# Fitting a minibinder to a plant importin domain

A tyrosine sits in a loop at one end of this binding site, with a tryptophan nearby. From there the site runs along a largely nonpolar helical surface bordered by lysines and arginines. The target is an importin N-terminal domain-containing protein from Euphyllophyta, and the sequence shown may be just one domain of it.

Target sequence: MAFSSADLLAVCGLLEKALSQDESLRKPAESALTAGENNPGFCSLLLEIMASKDINVNSSARWLASVYLKNNINHCWRVRRDSPVTDEEKSYVRNKLLDLIREENSQIAVQLALVICKIARFDYPKEW

The binder is a helical protein of 86 residues that meets the site with its second, third and fourth helices.

Starting design: NLKELLKKMESLRKRMKKNGATEENIEEMFEIFELAEEVMEEEEAEGETEEAEENEEIIAAVIKQKRYLIAYIFIKKNPSLKSLLQ

The two are predicted to dock like this:
């Protein structure tokens, strides 16, 4: 696991700002979230937020985390020498996704299945 | 439309149950899941109508079928998925 509780709270804050209609809050937050994929552990952190049962994490933030997670996978999942996503993180994410399949929130459940599909297109059957 | 999507998923589930997770069936699953994303985005764009309640029931059925399909493919990786195929 490559992130801290402080990292979790910071990214949750960015997601809330990215949902704001106030452009002065939203635009910097969106930029930070997009740049975040360059940081090791960001993929795992987004998944933790997406799967959070914490009452303080609203469903819109969980949904938006899934959007950035899908983007992160599209950009960083392929095996490249400079990829910020390690084999250890990929294994963590793959296993975590299968544990979360019984998600009761319909919007999040849809997103979990889509994330699984995107990763499986890269990794199935050799790596997954 | 969601009803056609659900029918395609049910047909694929039956073929996976009979023939297993063949490469052809898995590729079809990927295509169906991508189509589901497009269909569900279109339904959200139509907004809240009286049809929204019917769509919620169909969406729940689609989610259940997605879980079945994932379970057929990944049961060896996560045996707890077996309970979804009871």
């Amino acid at each position: 696991m490559a992130f801290s509780s402080a990292d979790l709270l910071a990214v949750c804050g960015l997601l809330e700002k990215a949902l704001s209609q106030d452009e002065s809050l939203r635009k910097p937050a969106e930029s930070a979230l997009t740049a975040g994929e360059n940081n090791p552990g960001f993929c795992s952190l987004l998944l933790e937020i997406m799967a959070s049962k914490d009452i303080n994490v609203n469903s819109s933030a969980r949904w938006l985390a899934s959007v950035y997670l899908k983007n992160n996978i599209n950009h960083c999942w392929r095996v490249r020498r400079d990829s910020p996503v390690t084999d250890e993180e990929k294994s963590y994410v793959r296993n975590k996704l299968l544990d979360l399949i019984r998600e009761e929130n319909s919007q999040i459940a849809v997103q979990l299945a889509l994330v699984i599909c995107k990763i499986a297109r890269f990794d199935y059957p050799k790596e997954w | 439309n969601l009803k056609e999507l659900l029918k395609k998923m049910e047909s694929l589930r039956k073929r996976m149950k009979k023939n297993g997770a063949t490469e052809e069936n898995i590729e079809e699953m990927f295509e169906i899941f991508e189509l589901a994303e497009e269909v569900m985005e279109e339904e959200e764009a139509e907004g809240e109508t009286e049809e929204a309640e019917e769509n919620e029931e169909i969406i729940a059925a689609v989610i259940k079928q997605k879980r079945y399909l994932i379970a057929y493919i990944f049961i060896k990786k996560n045996p707890s998925l077996k309970s979804l195929l009871q």

Every structure and outcome here is a model's prediction, with no experiment behind it. Each step mutates the template, meaning the best design so far, and is judged against it.

## 1. E44N

E44N, in the binder's second helix, is predicted to be neutral. Glu44 only grazes the target's Gln107, and the shorter, uncharged asparagine finds no lasting partner. Elsewhere, binder Leu81 gains contact with target Ile101, while binder Phe33 loses target Ala113. Position 44 seems too peripheral to matter much, and the template is unchanged.

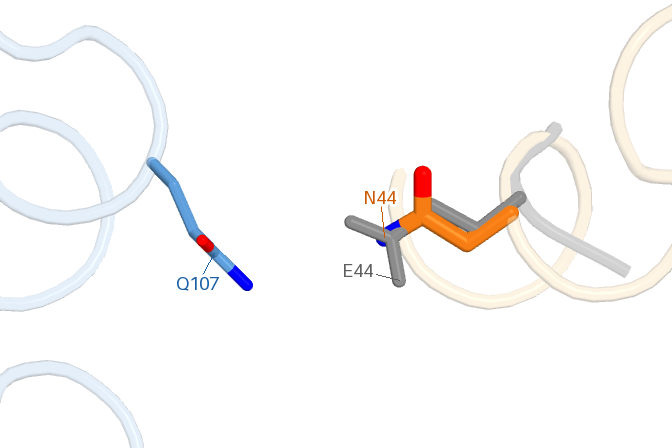
E44N beside target Gln107, with the old side chain in gray, the new one in orange and target residues in blue. Here and below, any dashes link polar atoms that lie close in one sampled model; the text follows the consensus of the predictions, so the two can differ.

## 2. F74Y

F74Y, in the third helix, underperforms in silico. Phe74 nestles among the target's Leu98, Tyr124 and Trp128, whereas the tyrosine variant cannot be placed reliably on the target. Tyrosine adds only a hydroxyl, but that group needs room and a hydrogen-bond partner, which this nonpolar niche may not offer. Phe74 stays.

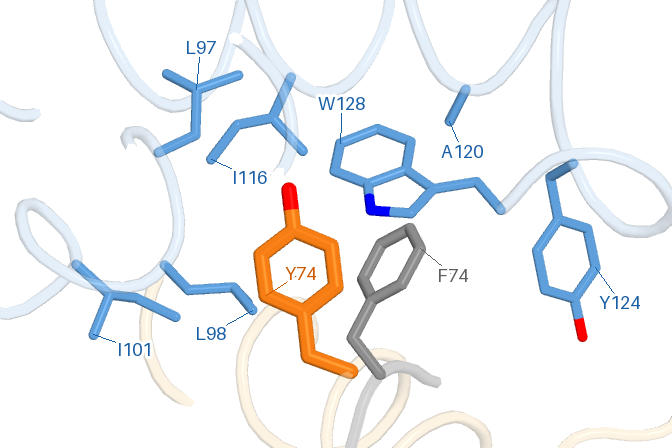
F74Y among target residues including Leu98, Tyr124 and Trp128.

## 3. I63A, I70F and K82L

Together, I63A, I70F and K82L are predicted to be deleterious, and none is kept. In the binder's third helix, Ile63 covers target Ser106, Ala109 and Val110, and Ile70 fits against target Ile101, Ala113 and Ile116. Lys82, in the fourth helix, has no regular partner. The variant's placement is uncertain. A rigid ring at position 70 could crowd the interface, but the effects of the three mutations cannot be separated here.

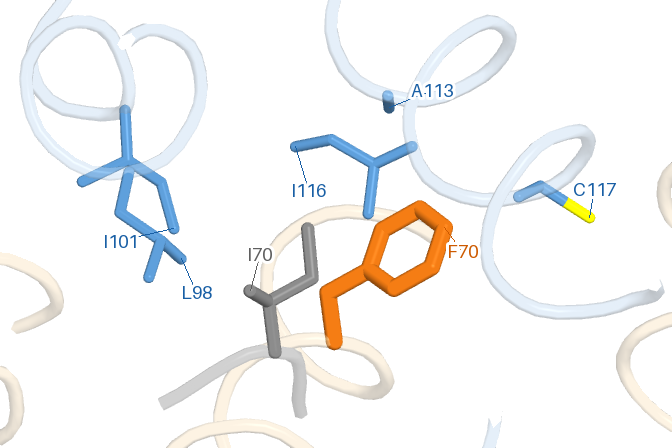
I70F with target Leu98, Ile101, Ala113, Ile116 and Cys117.

## 4. E34R

With E34R, the design is less likely to bind, by the model. Glu34, in the second helix, forms a salt bridge with the target's Arg121. Reversing the charge would replace that attraction with repulsion, which may be why no dependable complex emerges. The template keeps its glutamate.

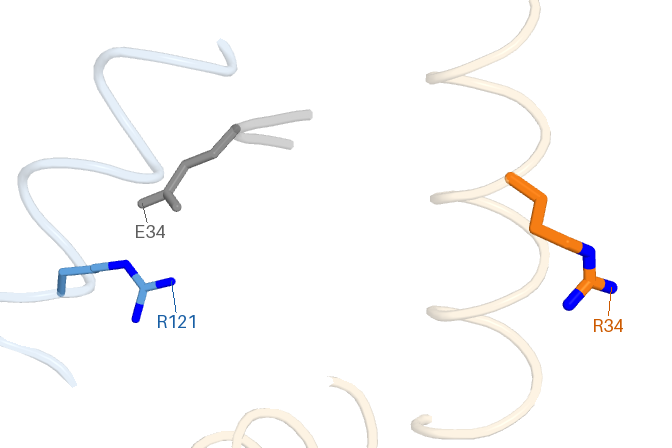
E34R near target Arg121, with the variant laid onto the earlier design's pose.

## 5. I73L

I73L is computed to be unfavorable and is dropped. Ile73, in the third helix, rests against the target's Tyr124, while the leucine variant has no clear docking position. These side chains are equally large, so shape is the likely issue: isoleucine branches next to the backbone, and leucine one carbon farther out.

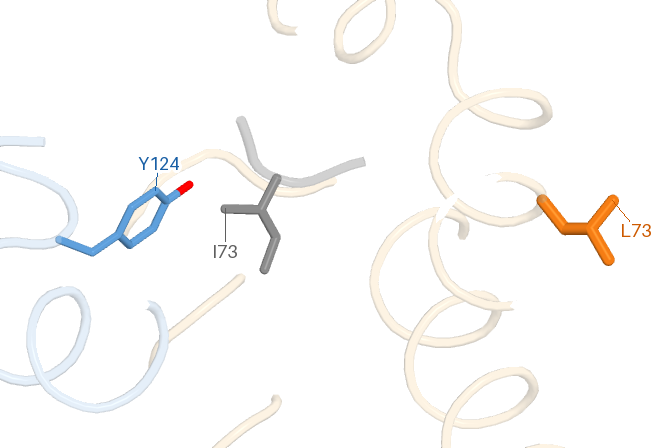
I73L near target Tyr124, with the variant superimposed on the earlier design's pose.

## 6. I26V

I26V is predicted to diminish binding. Ile26 also touches the target's Tyr124, this time from the second helix. Valine is one carbon smaller, and the model is unsure where the variant sits. The contacts do not explain why so modest a trim should matter. The template remains the starting design.

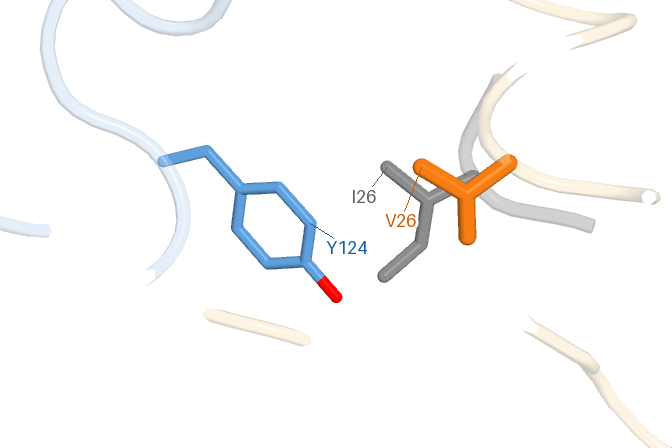
I26V beside target Tyr124.

## 7. F30Q

The model predicts F30Q to be deleterious. Phe30, in the second helix, lies across the target's Cys117, Ala120 and Arg121. Flexible, polar glutamine probably cannot replace that broad nonpolar face, and the variant lacks a well-defined binding mode. Phe30 is retained.

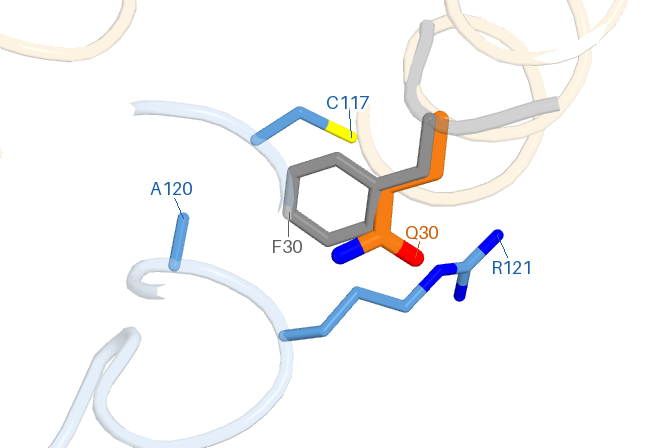
F30Q with target Cys117, Ala120 and Arg121, the variant overlaid on the earlier design's pose.

## 8. I26V, L35D and R67Q

The combination of I26V, L35D and R67Q outperforms the template in silico and replaces it. Val26 keeps the contact with target Tyr124, and position 35, in the second helix, makes no lasting target contact as either leucine or aspartate. In the third helix, Arg67 lies against target Arg102 and hydrogen-bonds to the backbone of Ile101 and Glu103. Gln67 keeps the bond to Ile101 and settles against that residue. Elsewhere, binder Leu81 gains target Ile101, while binder Phe33 and Ile63 lose target Ala113 and Ala109, respectively.

Removing a positive charge beside Arg102 could help, but neither R67Q nor L35D is tested alone. Since I26V does worse by itself, its effect may depend on its companions, or they may outweigh it.

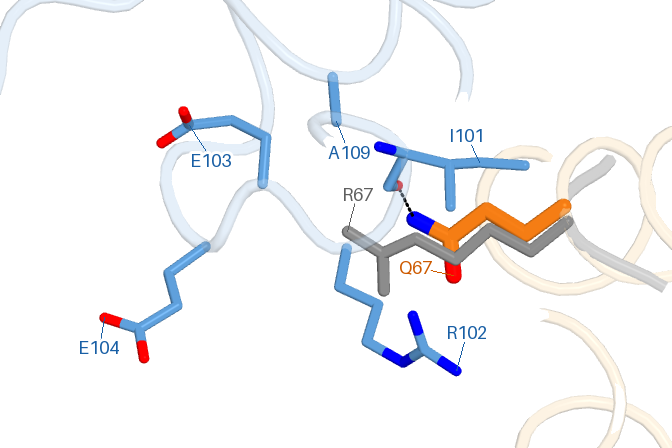
R67Q with target Ile101, Arg102, Glu103, Glu104 and Ala109.

## 9. K77V

K77V is predicted to diminish binding sharply. Lys77, in the third helix, lies along the target's Trp128 and hydrogen-bonds to its backbone. Valine has neither the reach nor the amino group to do the same, a plausible reason that the modelled complex becomes unreliable. Lys77 stays.

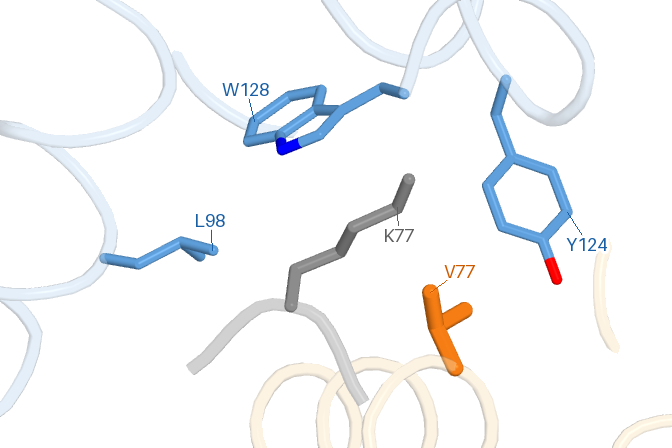
K77V near target Leu98, Tyr124 and Trp128, with the variant placed on the earlier design's pose.

## 10. E31A

E31A makes essentially no predicted difference. Glu31, in the second helix, merely brushes the target's Arg121, as does alanine. Unlike Glu34, it forms no steady salt bridge, so its charge appears dispensable. The template is left as it is.

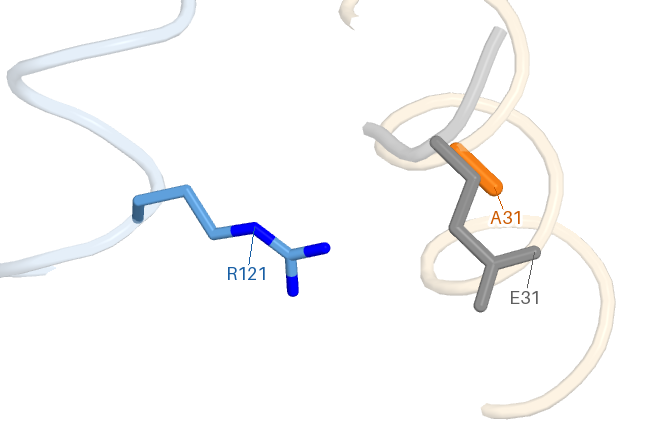
E31A beside target Arg121.

## 11. I63A

On its own, I63A is predicted to be beneficial and joins the template. Ile63 touches the target's Ser106 and Val110, and alanine keeps only Ser106. However, binder Ile59 now reaches Ser106, and binder Gln67 gains a hydrogen bond to the backbone of target Glu103. A smaller side chain may let the third helix seat more closely. This casts suspicion on the other mutations of step 3, although the template has changed since then.

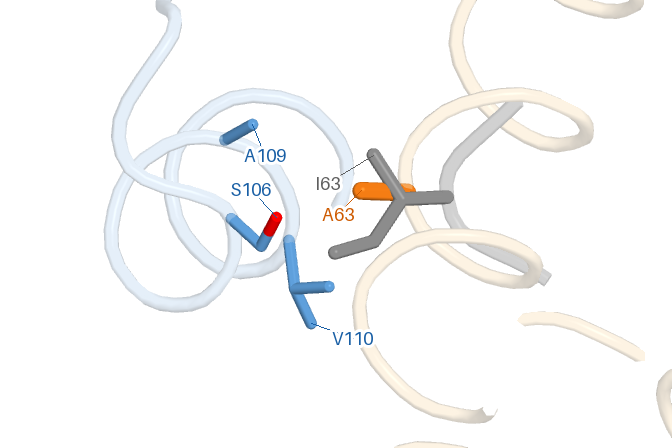
I63A with target Ser106, Ala109 and Val110.

## 12. I73V

I73V is computed to be favorable and is carried forward. Valine maintains isoleucine's contact with the target's Tyr124, so no new partner accounts for the gain. Taken with the leucine result on an earlier template, this suggests that the position suits a compact side chain branched near the backbone.

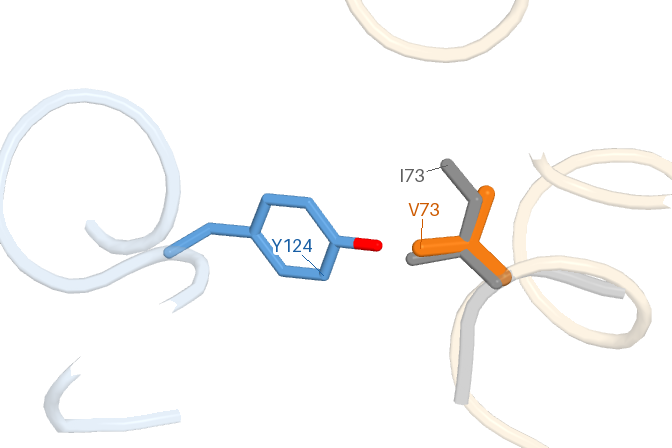
I73V against target Tyr124.

## 13. E34R, I59V and A60V

Combining E34R, I59V and A60V makes the design far less likely to bind, by the model. Glu34 pairs with target Arg121. In the third helix, Ile59 contacts target Ser106 and Gln107, while Ala60 skims Ser106. No trustworthy arrangement is found for the variant. The charge reversal is a natural suspect after step 4, but either valine could contribute. All three mutations are discarded.

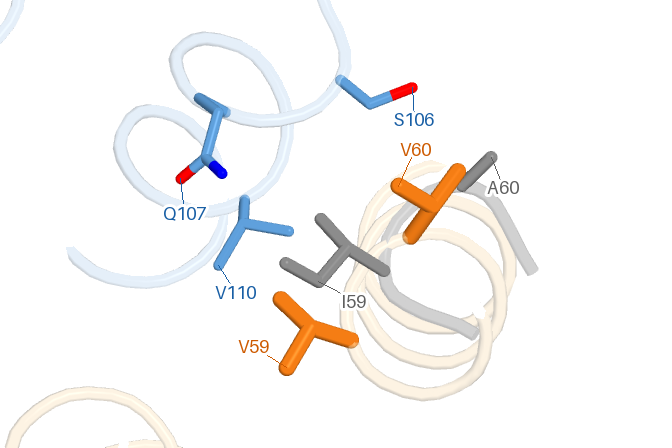
I59V and A60V near target Ser106, Gln107 and Val110, with the variant laid onto the earlier design's pose.

## 14. F33V

F33V underperforms in silico by a wide margin. Phe33, in the second helix, touches the target's Cys117, and valine keeps that contact while adding Leu114. The contacts alone therefore do not explain the drop. The ring may fill space that valine leaves empty, or brace the binder's own helices. Phe33 remains.

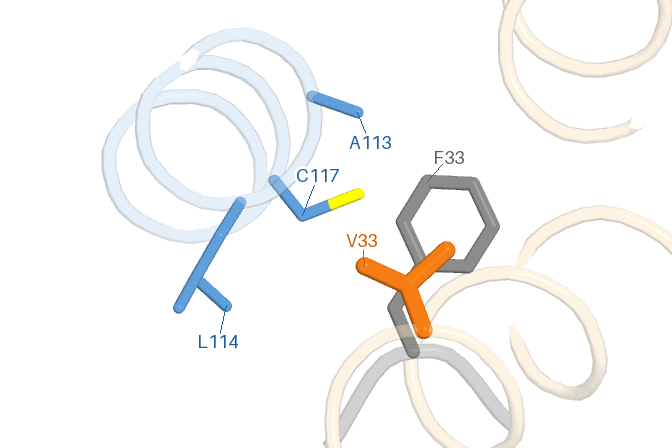
F33V with target Ala113, Leu114 and Cys117.

## 15. E37K

E37K is computed to be strongly unfavorable. Glu37, in the second helix, forms salt bridges with the target's Lys70 and Lys118 and leans on its Leu114. A lysine here would face like charges, and the model can no longer position the binder with confidence. The glutamate is kept.

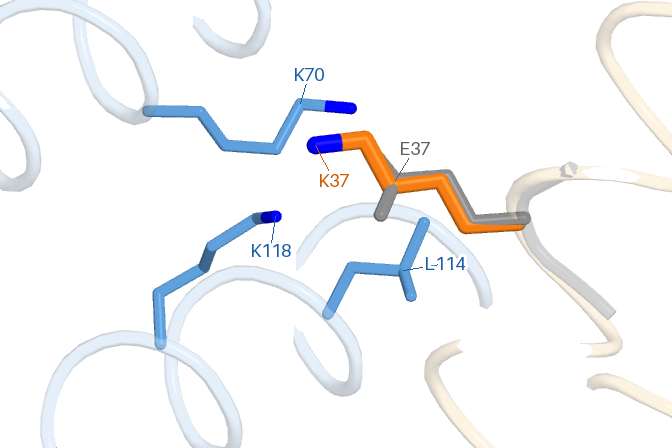
E37K near target Lys70, Leu114 and Lys118, with the variant overlaid on the earlier design's pose.

## 16. F30H

F30H is predicted to be highly deleterious and is not adopted. In this template, Phe30 contacts the target's Tyr124 as well as Cys117, Ala120 and Arg121. Histidine preserves a ring, but a smaller and more polar one, and the variant's docking is uncertain. Along with F30Q, this suggests that the patch needs a large hydrophobic face.

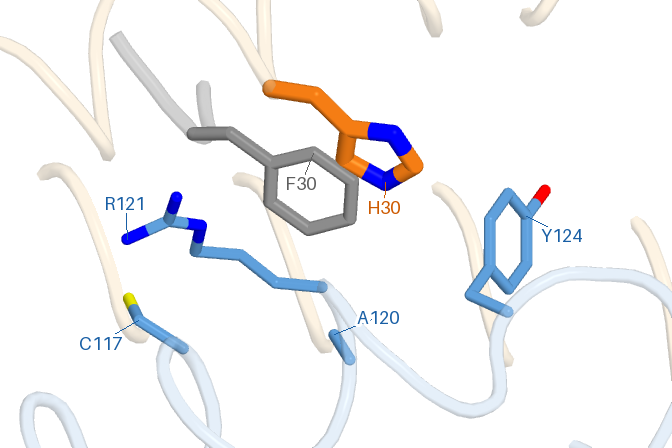
F30H among target Cys117, Ala120, Arg121 and Tyr124, with the variant superimposed on the earlier design's pose.

## 17. K66M

K66M is predicted to boost binding and enters the template. Lys66, in the third helix, touches the target's Ala113. Methionine holds that contact and extends to Val110, while binder Phe33 regains Ala113. Methionine offers similar reach without a charge that is costly to bury, which probably suits this nonpolar stretch.

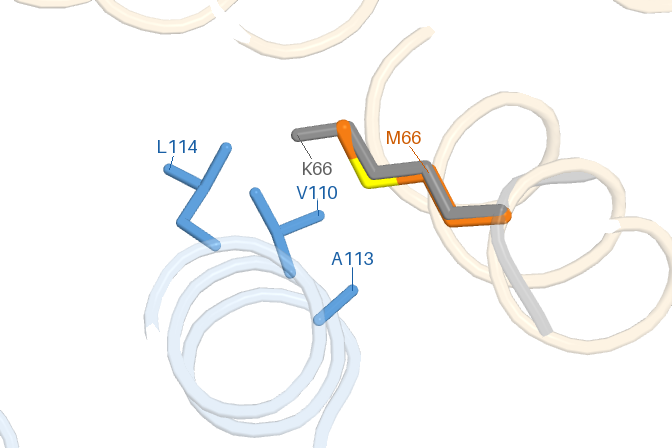
K66M with target Val110, Ala113 and Leu114.

## 18. A60T

The predicted effect of A60T is neutral. Ala60 only skims the target's Ser106, whereas threonine hydrogen-bonds to it. Such a bond may gain little if it merely replaces bonds to water. The template keeps Ala60.

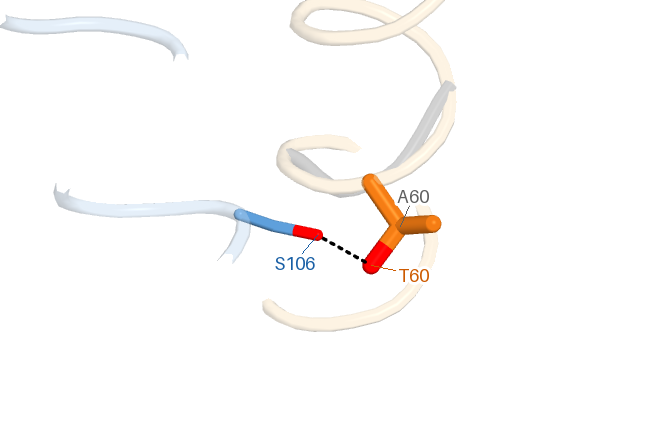
A60T beside target Ser106.

## The resulting design

The best design is the template from step 17, carrying I26V, L35D, I63A, K66M, R67Q and I73V. It far outperforms the starting design in silico, and its interface is predicted with confidence.

Final design: NLKELLKKMESLRKRMKKNGATEENVEEMFEIFEDAEEVMEEEEAEGETEEAEENEEIIAAVAKQMQYLIAYVFIKKNPSLKSLLQ

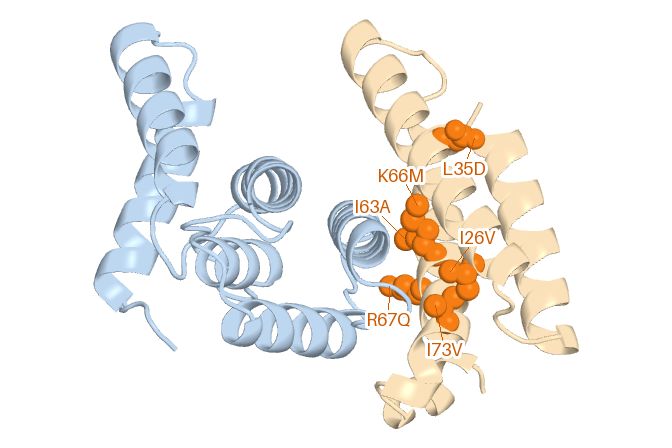
The final complex, with the target in pale blue, the binder in pale orange and side chains that differ from the start as orange spheres.

## What this target wants from a binder

The predictions favor a hydrophobic center with closely fitted shapes. On the binder, that means phenylalanines at 30 and 33 over target Cys117, and another at 74 against target Leu98, Ile116, Tyr124 and Trp128. Methionine at 66 covers target Val110 and Ala113, with binder Ile70 alongside. Small side chains are favored at 63, facing target Ser106, and at 73, facing target Tyr124. Binder Val26 also meets Tyr124 but shows no benefit alone.

Around this center, the model favors complementary charges and backbone hydrogen bonds. Binder Glu34 pairs with target Arg121, as does binder Glu27 in the final design, and binder Glu37 pairs with target Lys70 and Lys118. Binder Lys77 supplies a long side chain against target Trp128, and binder Gln67 bonds to the backbone of target Ile101 and Glu103. Binder Asn78 bonds to target Asp99, and binder Ser80 and Ser83 to target Arg102, though these three positions are never varied.

The changes to avoid, according to the predictions, are positive charge at binder positions 34 and 37, polar replacements at 30, an added hydroxyl at 74, leucine at 73, and valine at 33 or 77. The substitutions tried alone at the peripheral positions 31, 44 and 60 make little computed difference.